# Fitting a minibinder to a SPOR domain protein

A surface that mixes charged and greasy groups poses a chemical problem: a binder must cover the hydrocarbon while finding partners for the polar atoms it takes out of water. The site considered here, on a SPOR domain-containing protein from the Bacteroidota/Chlorobiota group, had this character, with arginines and tryptophans spread over helices, strands and loops.

Target sequence: MKKAPLLLFLMAFTLIGFSCGESEADRMAREQARIDSLRIAEQAALEARMKAVEDSLAAVEAAQLAEEVAKTSYTFDETGLYTIQIGSWRSETKANQIAARWARRVTAAYVDQTGDETTGDVWFRVRVGYFPTMQDAQNFGTEMGLNFWVTTRS

Starting minibinder, 70 residues: MDEDFKNEYEREVYEKAREILRERYENDPKFRESVDRIGKLLGYSSVDEAIDSFYGNNYDYFIELYEEEQ

Nothing was measured in a laboratory; all structures and outcomes were computed. Each trial mutated the best binder so far, called the incumbent, and was compared with it.

In the starting model, the binder's first helix formed a salt bridge with the target's Arg90, and its second lay against the target's Trp102 and Met144. Later binder segments met the target strand bearing Ser88 and the loop bearing Asn147.

## Trial 1: Glu3Arg + Phe5Ile + Tyr59Arg

Glu3Arg + Phe5Ile + Tyr59Arg was predicted to be a large loss for binding. The binder's Glu3 and Phe5, in the N-terminal loop, had only grazed the target's Arg90. Tyr59, in helix 4, had packed against the target's Ser88 and Trp123 and hydrogen-bonded to the Ser88 backbone. Removing that ring or adding positive charge near Arg90 may have hurt, but the variant could not be placed reliably. The starting design stayed.

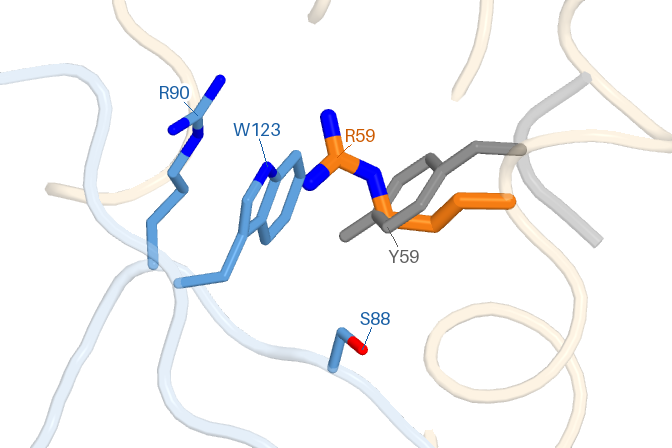
Tyr59Arg overlaid on the earlier pose near the target's Ser88, Arg90 and Trp123, with the old side chain gray, the new one orange and target residues blue. Each close-up shows one of several predicted models, with close polar atoms joined by dashes; some don't hold up in repeat predictions, and the text doesn't count them.

## Trial 2: Glu10Asn + Tyr14Phe

In the Glu10Asn + Tyr14Phe variant, the modelled association was far weaker than in the incumbent. Both positions lay in binder helix 1, where Glu10 had formed the salt bridge to the target's Arg90 and Tyr14 had brushed the target's Trp89 and Lys94. No dependable pose emerged, and the pair was discarded. Losing the carboxylate seemed likelier to matter than losing a peripheral hydroxyl.

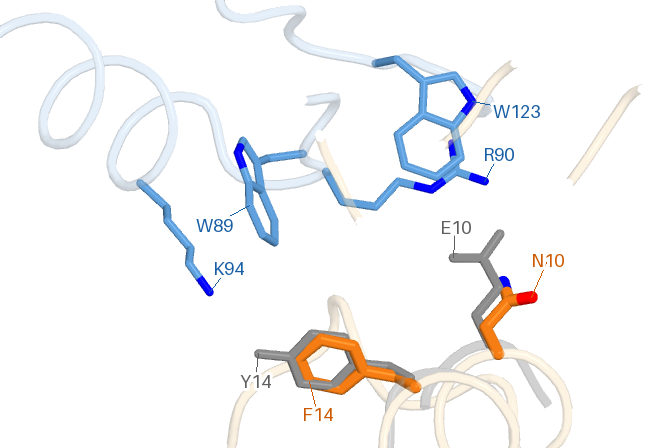
Glu10Asn + Tyr14Phe overlaid on the earlier pose beside the target's Trp89, Arg90 and Lys94.

## Trial 3: Ile51Leu + Phe54Met + Asn58Asp

The Ile51Leu + Phe54Met + Asn58Asp variant showed improved predicted binding and became the incumbent. At the start of binder helix 4, Asn58 had rested on the target's Asn147. Asp58 instead packed against the target's Gly87 and Ser88, hydrogen-bonding to the Ser88 backbone through both main chain and side chain. The binder's Asn57 also paired with that backbone, leaving the target's Trp149.

In helix 3, position 51 made no lasting contact either way, and Met54 gave up a backbone hydrogen bond to the target's Asn147. Better pairing with the strand plausibly explained the gain, although no mutation was tested alone.

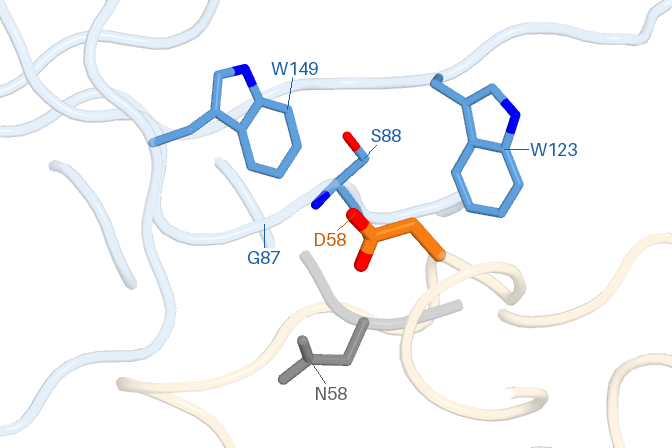
Asn58Asp near the target's Gly87, Ser88 and Trp123, with the old binder overlaid on the new pose.

## Trial 4: Phe5Gly + Glu10Arg + Leu42Tyr

Phe5Gly + Glu10Arg + Leu42Tyr amounted to a large predicted loss and was rejected. Leu42, at the end of binder helix 2, had packed against the target's Arg101 and Trp102 while its backbone hydrogen-bonded to Arg101 and Arg105. Tyrosine may have crowded that spot, Arg10 may have repelled the target's Arg90, and Gly5 may have loosened the binder's loop. Without a trustworthy pose, these possibilities remained open.

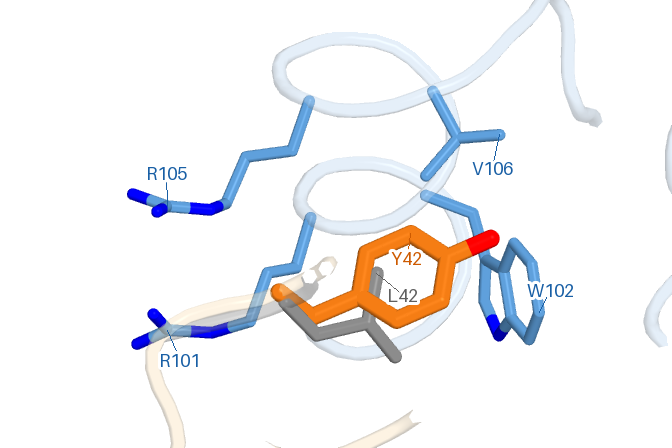
Leu42Tyr overlaid on the earlier pose among the target's Arg101, Trp102 and Arg105.

## Trial 5: Glu10Val + Asp52Glu

With Glu10Val + Asp52Glu, the computed interaction was much weaker, and the incumbent stood. In binder helix 3, Glu52 preserved the salt bridge that Asp52 had made with the target's Lys94, though not the packing. Val10 had no persistent target contact, and the binder's Lys6 also left the target's Arg90. Since only the Arg90 bridge was broken, position 10 was the stronger suspect.

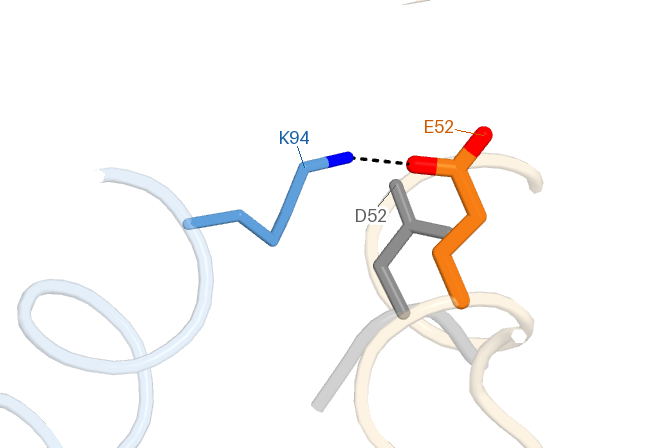
Asp52Glu beside the target's Lys94.

## Trial 6: Ile38Tyr + Asp52Tyr + Tyr55Thr

The Ile38Tyr + Asp52Tyr + Tyr55Thr variant showed essentially unchanged predicted binding and was not adopted. In binder helix 2, Tyr38 covered the target's Trp102, Met144 and Leu146 just as isoleucine had, suggesting room for a larger side chain. Tyr52 lost the bridge to the target's Lys94, and the loop residue Thr55 barely reached the target's Asn147, where tyrosine had packed. The binder's Glu3 took over the pairing with Lys94, perhaps compensating.

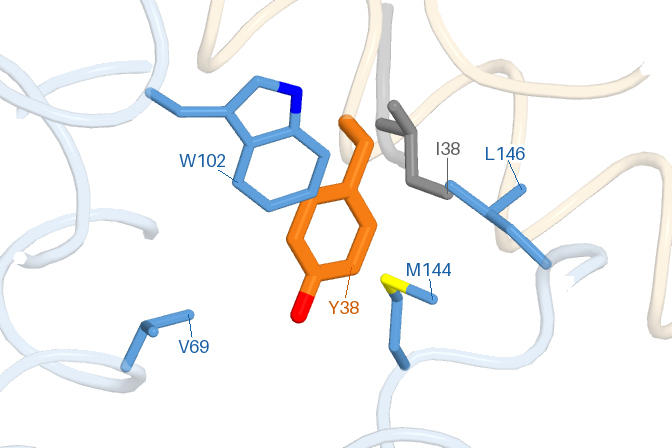
Ile38Tyr against the target's Trp102, Met144 and Leu146.

## Trial 7: Leu42Glu

Leu42Glu alone was predicted to be a severe loss for binding and was dropped. A carboxylate might seem a natural partner for the target's Arg101 and Arg105, yet Glu42 scarcely touched them. Leucine's packing on the target's Arg101 and Trp102 disappeared, along with the backbone hydrogen bonds. The pocket apparently called for hydrocarbon against the indole ring and arginine stem, which may also have held the binder's backbone in place.

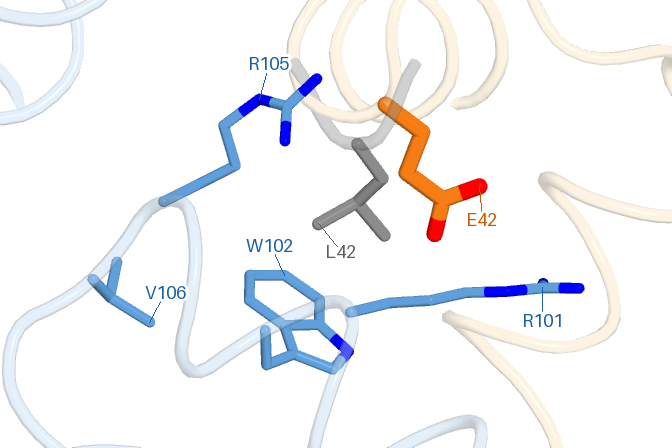
Leu42Glu among the target's Arg101, Trp102, Arg105 and Val106.

## Trial 8: Lys6Glu + Leu42Lys + Gly56Phe

In the Lys6Glu + Leu42Lys + Gly56Phe variant, the predicted association was far weaker, so none was retained. The binder's Lys6 had packed on the target's Arg90, and the loop residue Gly56 had skimmed the target strand around Ser88, where a phenyl ring might not fit. Lys42 brought positive charge to a pocket flanked by arginines. Any of the three could have contributed, as no reliable complex was obtained.

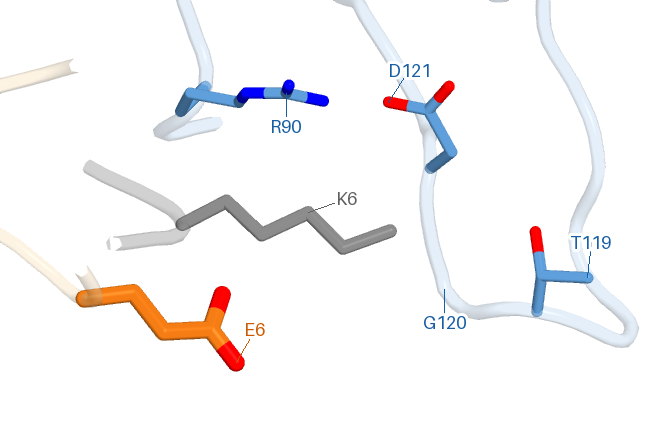
Lys6Glu overlaid on the earlier pose near the target's Arg90 and Asp121.

## Trial 9: Glu3Met + Leu41Ile + Asp58Gln

The Glu3Met + Leu41Ile + Asp58Gln variant showed reduced predicted binding and was set aside. Leu41, in binder helix 2, had packed on the target's Leu65, Ala66 and Met144. Of these, the β-branched Ile41 reached only Leu65, though its backbone still bonded to the target's Arg105. Gln58 lost the aspartate's hydrogen bonds to the target's Ser88, and Met3 gave up an already faint contact. Poorer fit at 41, 58 or both probably accounted for the decline.

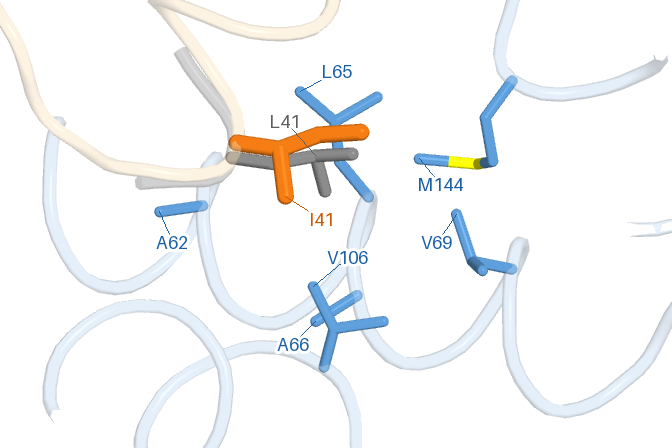
Leu41Ile near the target's Leu65, Ala66 and Met144.

## Trial 10: Ile38Val + Leu42Ala

Ile38Val + Leu42Ala was a large loss for modelled binding, leaving the incumbent in place. Val38 still touched the target's Trp102 but no longer packed on Met144 or Leu146. Ala42, like glutamate before it, hardly met the target's Arg101 and Arg105. New packing elsewhere, including the binder's Ser53 against Trp102, did not make up the difference. Shrinking both side chains presumably left the hydrophobic patch underfilled.

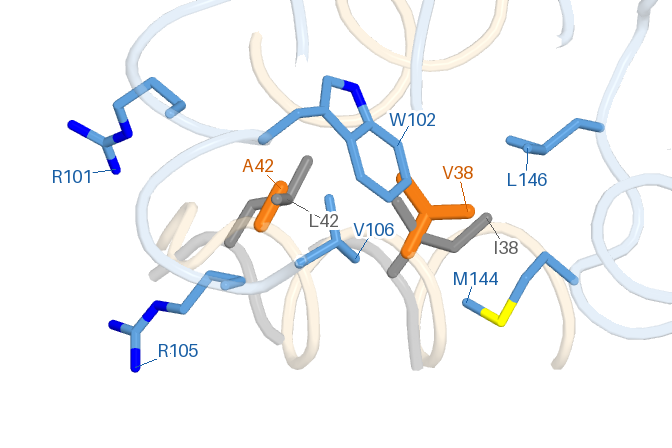
Ile38Val + Leu42Ala facing the target's Arg101, Trp102, Met144 and Leu146.

## Trial 11: Leu41Phe + Leu42Glu

With Leu41Phe + Leu42Glu, the computed interaction was much weaker than in the incumbent, which was kept. These mutations replaced the adjacent binder leucines that had packed against the target's Leu65 and Trp102, respectively, and the resulting pose was uncertain. Because Leu42Glu had caused a large predicted loss by itself, the trial revealed little about phenylalanine at 41.

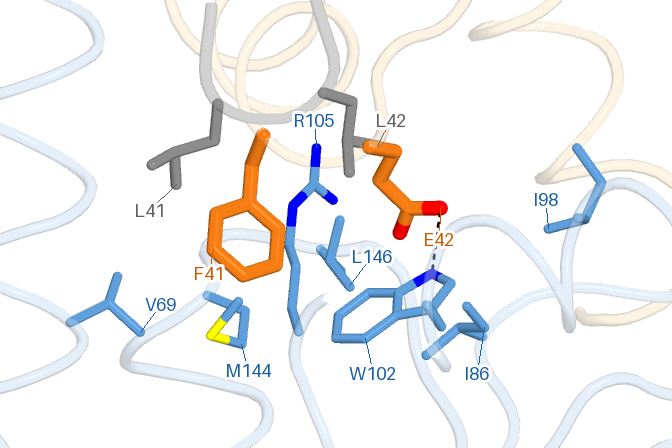
Leu41Phe + Leu42Glu overlaid on the earlier pose near the target's Trp102, Arg105 and Met144.

## Trial 12: Asp4Glu + Asp60Pro

The Asp4Glu + Asp60Pro variant showed improved predicted binding and replaced the incumbent. Binder position 4 only grazed the target's Arg90 and Lys94 before and after, and position 60 had no sustained contact. Elsewhere, the binder's Leu41 gained packing on the target's Val106, and its Tyr59 moved from the target's Trp123 to Asn147. Proline may have stiffened the first turn of helix 4, but direct contacts did not explain the gain.

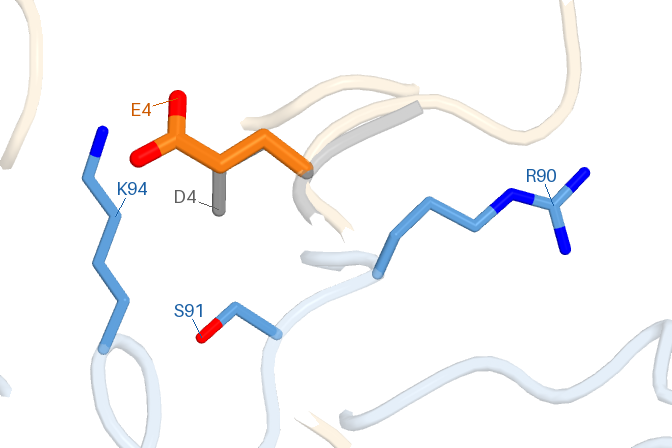
Asp4Glu near the target's Arg90, Ser91 and Lys94.

## Trial 13: Asp2Gln + Lys6Asn

Asp2Gln + Lys6Asn was predicted to be roughly neutral for binding and was not carried forward. Binder position 2 stayed at the fringe, near the target's Ser91. Asn6 kept lysine's packing on the target's Arg90, removed the like-charge encounter and hydrogen-bonded to the target's Gly120 backbone. The binder's Glu3 also bridged to the target's Lys94. These favorable-looking contacts brought no net benefit, but positive charge at position 6 appeared dispensable.

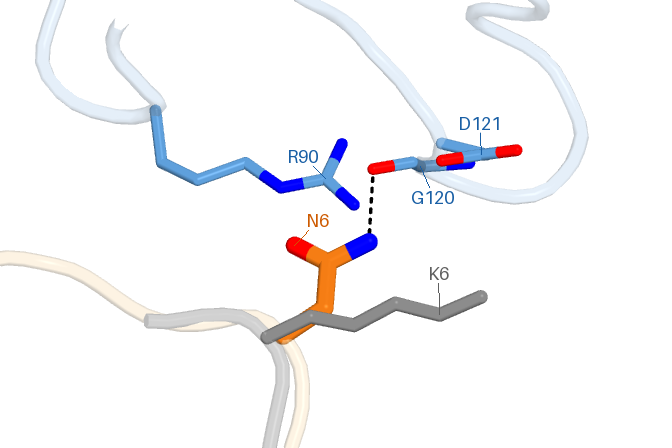
Lys6Asn beside the target's Arg90, Gly120 and Asp121.

## Trial 14: Lys6Val + Glu10Thr + Phe62Leu

In the Lys6Val + Glu10Thr + Phe62Leu variant, the predicted association was far weaker, and the set was rejected. Phe62, in binder helix 4, had made no regular target contact, whereas Lys6 and Glu10 had both engaged the target's Arg90. The variant had no credible pose to inspect, but threonine could not have formed the salt bridge, consistent with the earlier losses involving position 10.

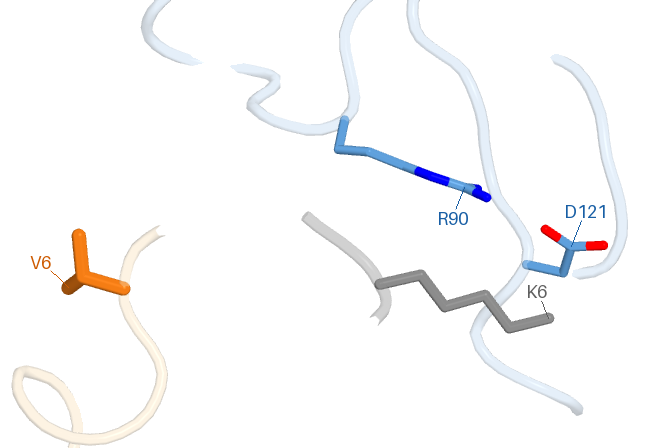
Lys6Val overlaid on the earlier pose near the target's Arg90 and Asp121.

## Trial 15: Leu41Phe + Tyr55Arg

The Leu41Phe + Tyr55Arg variant showed reduced computed binding and was not kept. Phe41 left the target's Leu65, Ala66 and Val69 for Trp102, Arg105 and Met144, while retaining Val106. The neighboring binder residue Lys40 lost its salt bridge to the target's Glu61. Arg55 gave up tyrosine's packing on the target's Asn147 and lay near the target's Lys94. Either the redirected packing or charge repulsion could have been responsible.

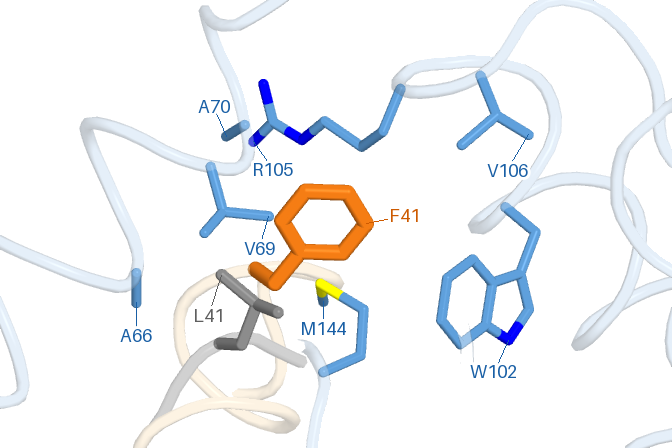
Leu41Phe among the target's Ala66, Val69, Trp102, Val106 and Met144.

## Trial 16: Lys6Asn + Leu42Pro

Lys6Asn + Leu42Pro was predicted to be a large loss and was discarded. No convincing pose was found. Asn6 had been tolerated beside the target's Arg90 in trial 13, so suspicion fell on Pro42. Proline lacks both leucine's reach and an amide hydrogen, and may have distorted the helix end that had bonded to the target's Arg101 and Arg105.

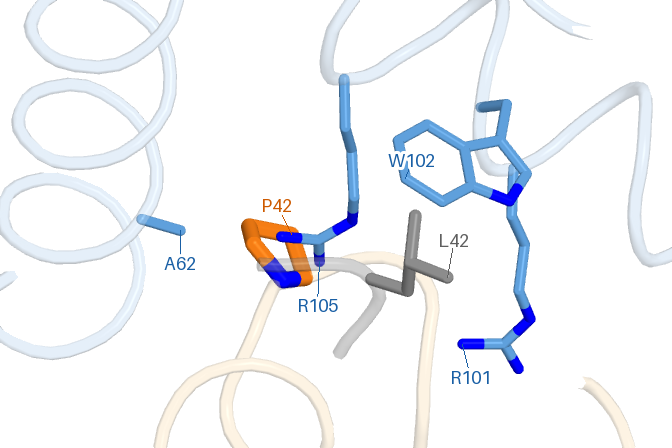
Leu42Pro overlaid on the earlier pose near the target's Arg101, Trp102 and Arg105.

## Trial 17: Phe62Gln

With Phe62Gln, the modelled interaction was stronger than in the incumbent, and the mutation was kept. Where phenylalanine had made no lasting contact, the binder's Gln62 hydrogen-bonded to the target's Asn147. The binder's Tyr61 also gained packing on the target's Trp123, as did its Glu10 on Arg90. The gain belonged to this single mutation, probably because an amide can pair with asparagine as a phenyl ring cannot.

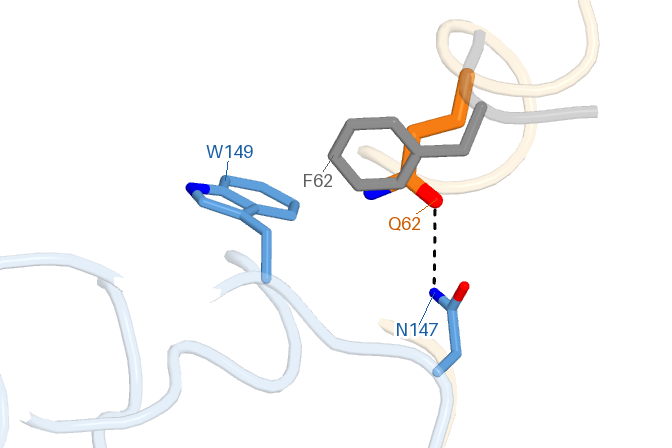
Phe62Gln near the target's Asn147 and Trp149.

## The resulting design

The best design overall carried Asp4Glu + Ile51Leu + Phe54Met + Asn58Asp + Asp60Pro + Phe62Gln. It had a confidently modelled interface and was predicted to bind far better than the starting design.

Final sequence: MDEEFKNEYEREVYEKAREILRERYENDPKFRESVDRIGKLLGYSSVDEALDSMYGNDYPYQIELYEEEQ

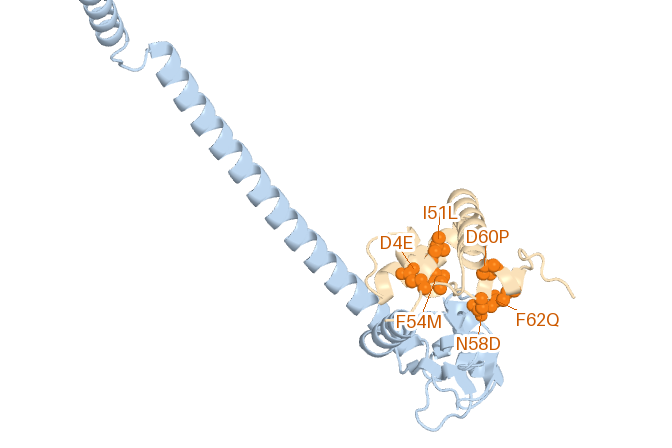
The whole final complex, with the target pale blue, the binder pale orange and side chains differing from the start as orange spheres.

## What the target asked of a binder

The predictions favored a hydrophobic anchor on binder helix 2. Leu42 fitted against the target's Arg101 and Trp102, and every variant replacing it fared much worse, although only glutamate was tested alone. Leucine was also preferred at 41, facing the target's Leu65, Ala66, Val69 and Val106. Binder position 38 appeared to need enough bulk, as in isoleucine or tyrosine, to span the target's Trp102, Met144 and Leu146.

Around that anchor, the models favored specific polar partners: Glu10 for the target's Arg90, Asp58 and the Asn57 backbone for its Ser88, and Gln62 for its Asn147. Support for positions 10 and 58 came only from combined mutations. The binder's Lys6 and Asp52 seemed more replaceable.

The changes to avoid, on these predictions, were charging, shrinking or otherwise replacing Leu42, removing the carboxylate at 10 and, more tentatively, adding positive charge near the target's Arg90 or Lys94.